Side-chain substitutions in a minibinder directed at a HEAT repeat protein

The target is a HEAT repeat domain-containing protein from Bacteroidia.

Target sequence: MTKSDTNWEKELEEIRSADQSIYFAKLLDNNPEEIPLVIQAMQNVKATIAWRAGWVLDHFDRQNKSALLPYFRQLSEILLQTPHHGVQRHITRILCNAPASELEDGRLVDACFTWLLNPKTPVAVKANAMEIIGNLCAIYPELGQELKTVIQEGYENGTAAFKSRSQKILIKLYGKKIQPF

Starting binder sequence: MKILSSKDRQRLVGFYFAYPKLKRGGFSKGEIREGLRKAYEKVFSKSDDPEFKKSLKELYDKYLKEI

The predicted pose of the binder on its target:
Amino acid sequence: MTKSDTNWEKELEEIRSADQSIYFAKLLDNNPEEIPLVIQAMQNVKATIAWRAGWVLDHFDRQNKSALLPYFRQLSEILLQTPHHGVQRHITRILCNAPASELEDGRLVDACFTWLLNPKTPVAVKANAMEIIGNLCAIYPELGQELKTVIQEGYENGTAAFKSRSQKILIKLYGKKIQPF
Amino acid sequence: MKILSSKDRQRLVGFYFAYPKLKRGGFSKGEIREGLRKAYEKVFSKSDDPEFKKSLKELYDKYLKEI
């Protein structure tokens, strides 16, 4: 085996709904040999194919959290190279479920902080980036102080979603909400 | 604490990860101290920011006491 019965480039280009993404995620349950092909599609030059591959994998991860364990470092490499916010959103959401040992990459941490500090980064990517750093803080508490500073810097002008996720992360780390700076 | 430059953040985070990896590696305490010293000196020499150097040294001293 190694050749896929699924033409992923064609199928991903035709996805229009969450139900279709969920269907393909269930296909991966029964055909795990297809996982590397969907991961490869996230590197497609066509942005729509790339982020839809991420969307399928995101749903698959929600259904089968341990099944992507062999791939977290590969997914991190794709995340660090991609220009596409859609791919960023889906990989960062997947990495929120990764064990901290799979997130021990200084480049990944730097990318997460860079996204948090950039006003143009979509809030979903910022929220996921916060959670990734927050998961590392359980092992590396010095990292938590920088996370708190970065959250504080962006808090006043942040969206409701940013503020809500920030509070959840800081409660998890410090047992209390951001009250005063 | 100030927001670090991208280069200094990557250096500091790399150092954060060095110590737990050494501890998990099955090394003797002496080997852990030597590995930590090498990681520290490599990072320390690459930055020109005195505040970063101070923070790095404080962290290094903390880790040495934990061994």

All structures and binding effects described here are computed predictions, and none should be taken as an experimental result.

The first variant combines Arg9Glu and Phe17Leu in the binder's first helix. The starting binder cannot be placed reliably on the target, so neither original residue has known partners. Predicted affinity is lower than for the starting design, which remains the parent sequence. The variant's position is also uncertain, and the effects of reversing a charge and removing a ring cannot be separated.

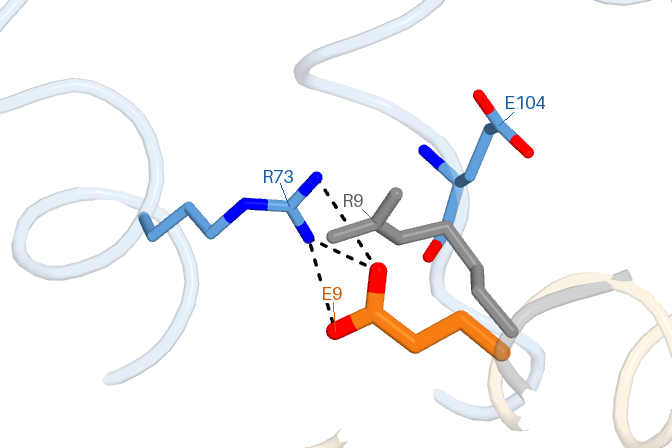
Arg9Glu near target Arg73 and Glu104, with the old binder laid onto the new pose and, as in every close-up, the old side chain gray, the new one orange and target residues blue. Dashes in these pictures mark polar contacts in a single prediction; the text follows the consensus of the predictions, so the two can differ.

Phe17Ile and Lys23Arg, in the same helix, likewise replace residues with no assignable contacts. Computed binding goes down, and the pair is dropped. Isoleucine brings a branched aliphatic side chain and arginine preserves the positive charge, but without a dependable model of the complex the loss goes unexplained.

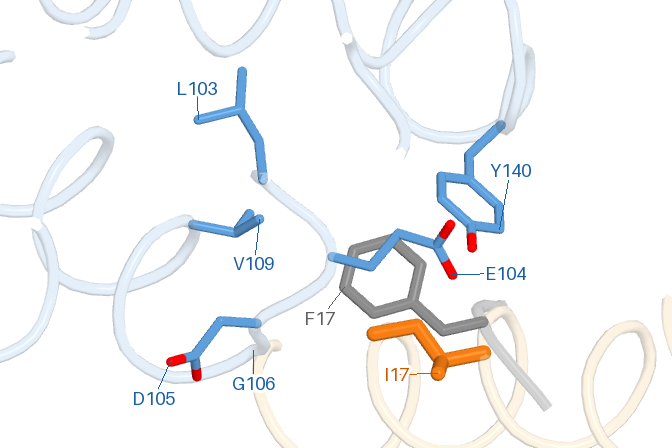
Phe17Ile with target Leu103, Glu104, Asp105, Gly106, Val109 and Tyr140.

Val13Ala shortens another first-helix residue whose partners are undefined. The variant scores about level with the parent sequence and is not retained. Ala13 rests against target Val109, a plausible nonpolar pairing that brings no evident advantage.

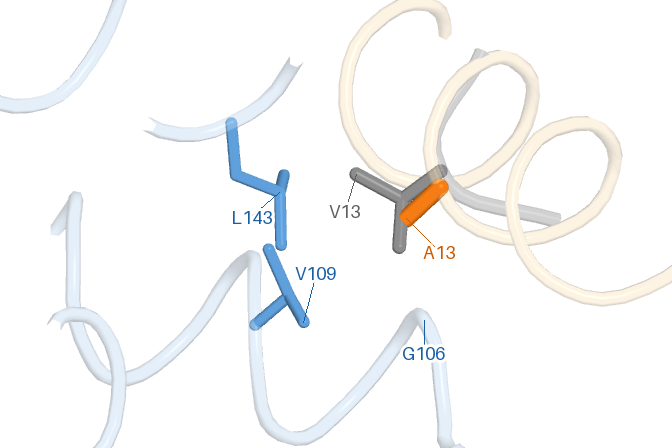
Val13Ala with target Gly106, Val109 and Leu143.

Pro20Asn in the first helix is paired with Lys46Leu in the second, again with no established contacts for the old residues. Together they are expected to enhance affinity greatly, and this variant becomes the parent sequence. The binder now has a well-defined position, in which Asn20 lies against target Tyr140 and hydrogen-bonds to it, while Leu46 makes no persistent contact. Removing proline may also regularize the helix, since it restores a backbone amide hydrogen. Leu46 could act through the binder's own fold, however, so neither substitution can be credited alone.

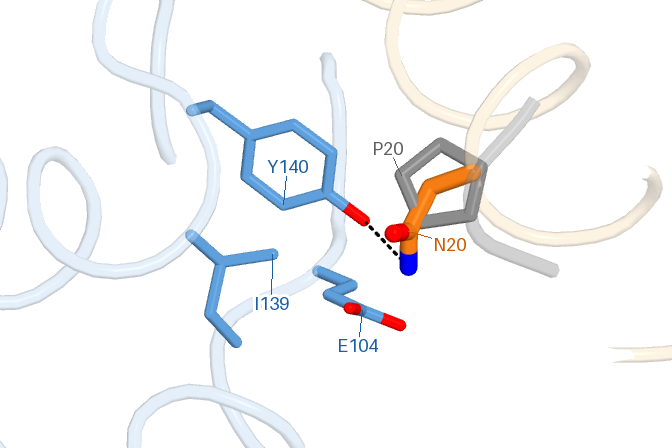
Pro20Asn with target Glu104, Ile139 and Tyr140.

Phe17Val replaces a binder ring that, in the new parent sequence, lies across target Glu104, Asp105 and Tyr140. The substitution is predicted to destabilize the complex severely and is discarded. Val17 reaches only Tyr140, and new contacts from binder Val13 to target Gly106 and binder Leu59 to target Glu142 do not compensate. Valine is probably too short to span these loop residues.

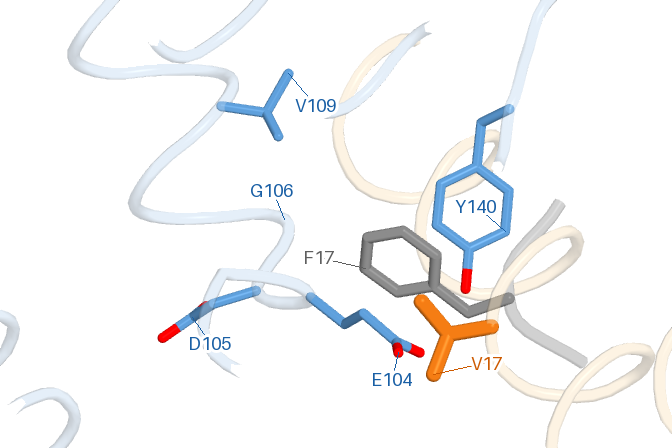
Phe17Val with target Glu104, Asp105, Gly106, Val109 and Tyr140.

Arg9Lys is tested with Tyr63Met. Binder Arg9 forms salt bridges with target Asp110 and Glu146 and leans on Phe113, while Tyr63, in the third helix, touches and hydrogen-bonds to target Glu142. Predicted affinity is much lower, and neither substitution is kept. The binder no longer docks convincingly. Lysine lacks the broad guanidinium group suited to bridging carboxylates, and methionine has no hydroxyl to offer, so either change or both could be responsible.

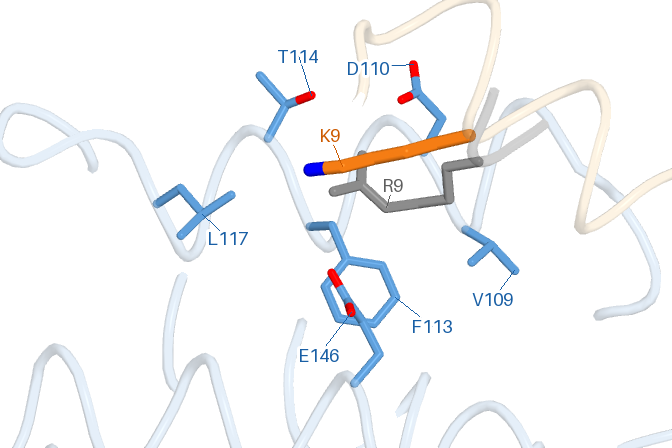
Arg9Lys with target Val109, Asp110, Phe113, Thr114, Leu117 and Glu146.

Tyr16Trp enlarges a first-helix side chain that sits against target Tyr140, Glu142 and Leu143. Computed binding goes down steeply, leaving the parent sequence in place. The model no longer settles on a reliable arrangement of the chains, which suggests that the indole is too bulky for this site.

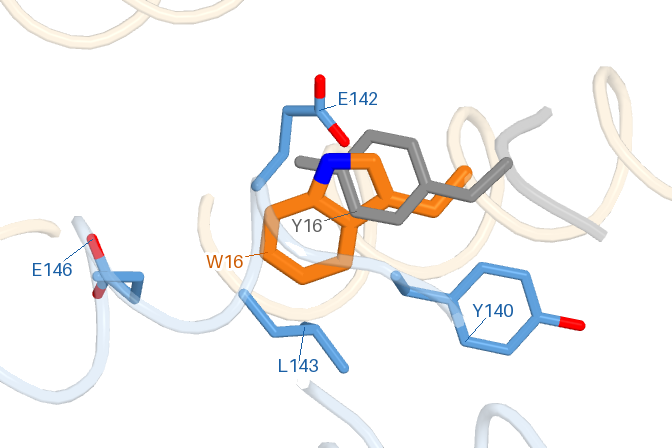
Tyr16Trp with target Tyr140, Glu142, Leu143 and Glu146.

Leu12His changes a first-helix residue that has no consistent contact with the target. It is expected to enhance affinity and is carried into the parent sequence. His12 only grazes target Glu142, and binder Leu59 now meets that glutamate too. A polar ring may be a better neighbour for a carboxylate than leucine is, although so light a contact explains the gain only tentatively.

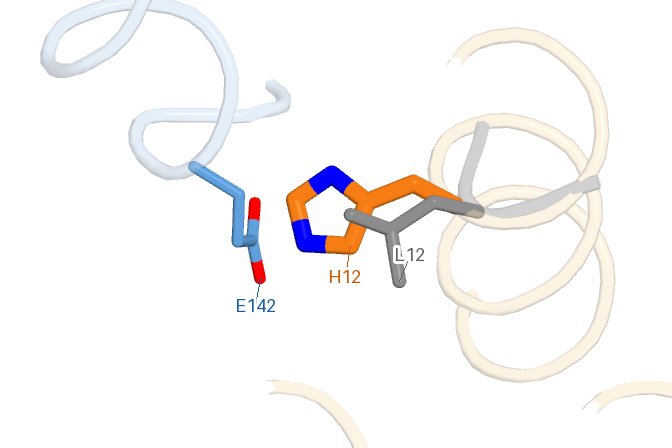
Leu12His with target Glu142.

Tyr63Trp exchanges the binder phenol that touches and hydrogen-bonds to target Glu142 for an indole. This variant scores far below the parent sequence and is set aside. Trp63 keeps both kinds of interaction with Glu142, so the contacts do not account for the decline. Tyrosine's particular shape may matter, at the interface or within the binder.

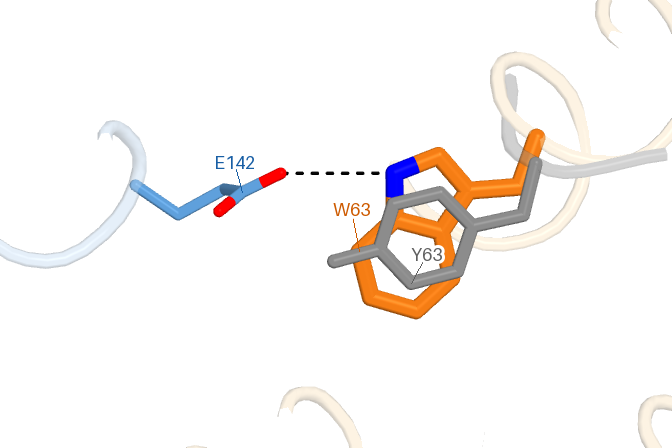
Tyr63Trp with target Glu142.

Ile3Gln alters the binder's N-terminal loop, where isoleucine nestles among target Leu117, Thr149, Val150 and Glu153. The substitution is expected to reduce affinity sharply and is not adopted. The binder's placement becomes uncertain. A polar amide is probably a poor match for this largely nonpolar patch, which appears to anchor the end of the chain.

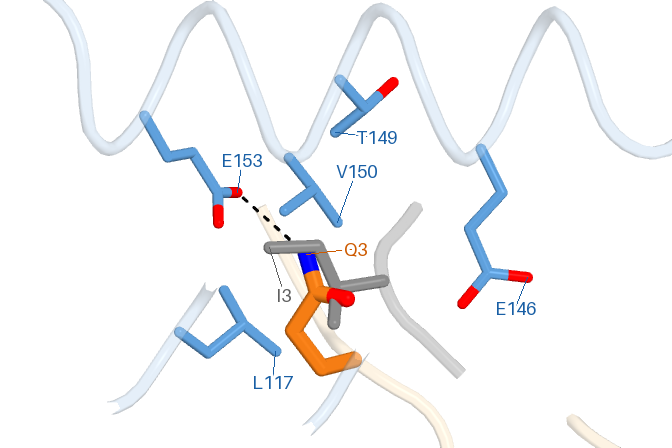
Ile3Gln with target Leu117, Glu146, Thr149, Val150 and Glu153.

Phe17His puts a smaller, polar ring in place of the one covering target Glu104, Asp105 and Tyr140. Predicted affinity is far lower, so phenylalanine stays. His17 hydrogen-bonds to Glu104 but gives up the original packing. Binder Arg9 and Val13 gain contacts with target Val109 and Gly106, respectively, and binder Lys62 forms a salt bridge with Glu142. Meanwhile, binder Gln10 loses its hydrogen bond to Asp110, Asn20 its packing against Tyr140, and Ile3 its contact with Glu153. As with valine, the likely shortfall is broad nonpolar coverage.

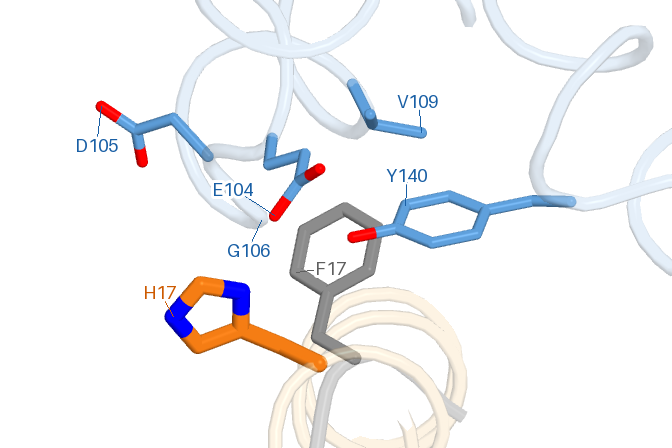
Phe17His with target Glu104, Asp105, Gly106, Val109 and Tyr140.

Gln10Ala trims a first-helix residue that lies along target Gly106, Arg107 and Asp110 and hydrogen-bonds to the aspartate. It is predicted to destabilize the complex markedly and is rejected. Ala10 still touches Gly106 and Arg107 but loses Asp110, and the binder shifts. Binder Val13 meets Gly106, and Tyr16 hydrogen-bonds to the backbone of target Tyr140 and Glu142. At the N-terminus, however, Met1 loses its backbone hydrogen bond to target Thr149, and Ile3 leaves Leu117 and Thr149. The glutamine therefore seems to help hold the whole binder in register.

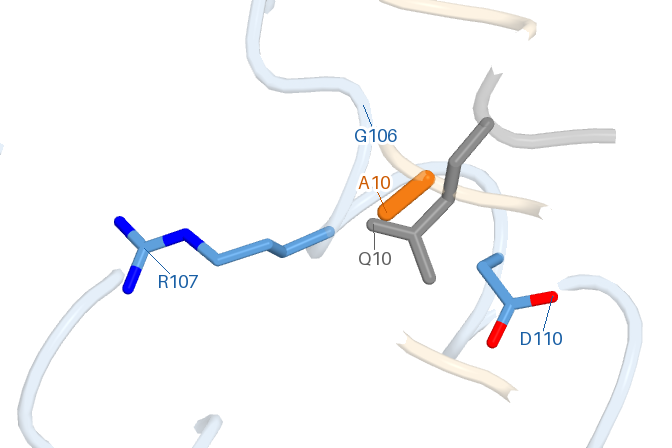
Gln10Ala with target Gly106, Arg107 and Asp110.

Tyr16Leu introduces an aliphatic side chain where the binder's tyrosine meets target Tyr140, Glu142 and Leu143. Computed binding goes up, and the variant becomes the parent sequence. Leu16 keeps the same partners, while binder His12 now rests more fully against Glu142. Taken with the tryptophan result, this suggests a confined site that suits a compact hydrophobic residue and needs no aromatic ring.

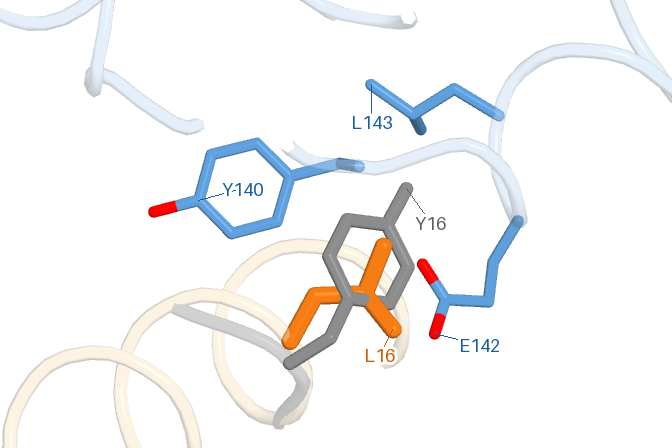
Tyr16Leu with target Tyr140, Glu142 and Leu143.

Leu16Arg places a positive charge at the same position, where leucine contacts target Tyr140, Glu142 and Leu143. The variant scores far below the parent sequence, which keeps its leucine. No trustworthy binding geometry remains. Although Glu142 might seem to invite a salt bridge, a long charged side chain probably fits badly beside Tyr140 and Leu143.

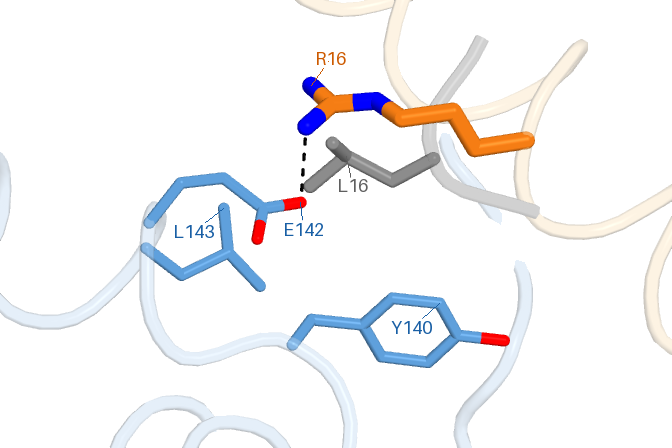
Leu16Arg with target Tyr140, Glu142 and Leu143.

Met1Ala shortens the binder's first residue, whose backbone hydrogen-bonds to target Thr149. Predicted affinity is essentially unchanged, and the substitution is not carried forward. Ala1 sits against target Gln145 and Thr149 without that hydrogen bond. The methionine side chain apparently contributes little, and the new packing may offset the lost bond.

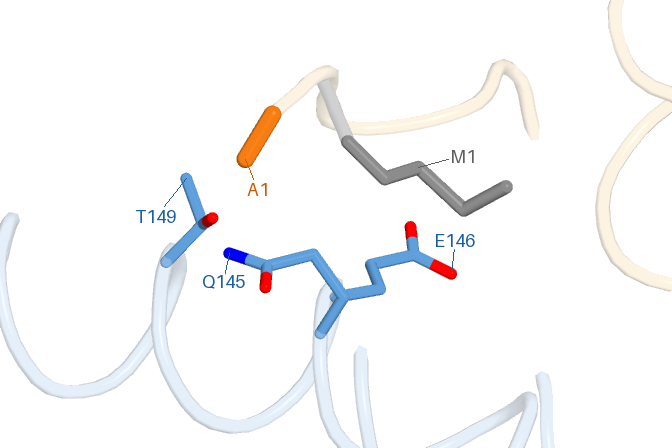
Met1Ala with target Gln145, Glu146 and Thr149.

The best design overall carries Leu12His, Tyr16Leu, Pro20Asn and Lys46Leu. Its predicted affinity is far higher than that of the starting binder, and its interface is modelled with confidence.

Final binder sequence: MKILSSKDRQRHVGFLFAYNKLKRGGFSKGEIREGLRKAYEKVFSLSDDPEFKKSLKELYDKYLKEI

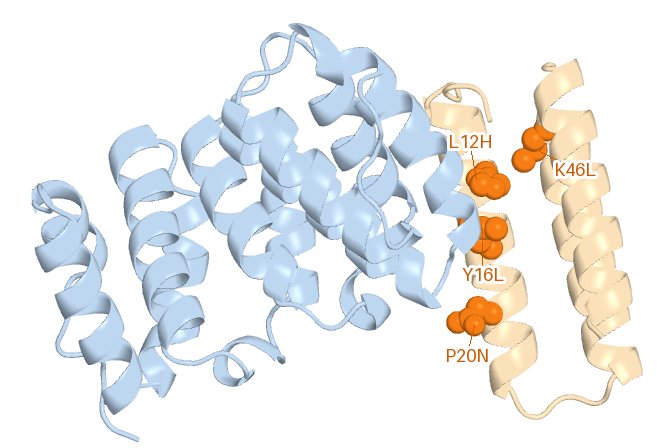
The whole final complex, with the target pale blue, the binder pale orange and the side chains that differ from the start shown as orange spheres.

The predictions favor a binder whose first helix combines polar contacts to the target's acidic residues with closely fitted nonpolar packing. Binder Arg9 bridges target Asp110 and Glu146, although it was only ever replaced alongside another residue. Gln10 supplies a hydrogen bond to Asp110 that alanine cannot. Ser6 also hydrogen-bonds to Asp110, and the Leu4 backbone to Glu146, but neither was varied. Around target Glu142, the models prefer histidine to leucine at binder position 12 and tyrosine to tryptophan at position 63.

For packing, the predictions favor a hydrophobic residue such as isoleucine at binder position 3, against target Leu117, Thr149 and Val150, with Val13 lying on Val109 and Leu143. Position 16 does best with a compact leucine beside target Tyr140 and Leu143, and position 17 with a full phenylalanine ring over Glu104, Asp105 and Tyr140. Asn20 adds a hydrogen bond to Tyr140, with the caveat that its predicted benefit was seen only together with Leu46.

The models disfavor a polar amide at position 3, extra bulk or positive charge at position 16, and smaller or polar side chains at position 17. They also caution against judging a substitution by its new hydrogen bonds or salt bridges, since variants here gain such bonds and still lose much of their predicted affinity as established contacts give way.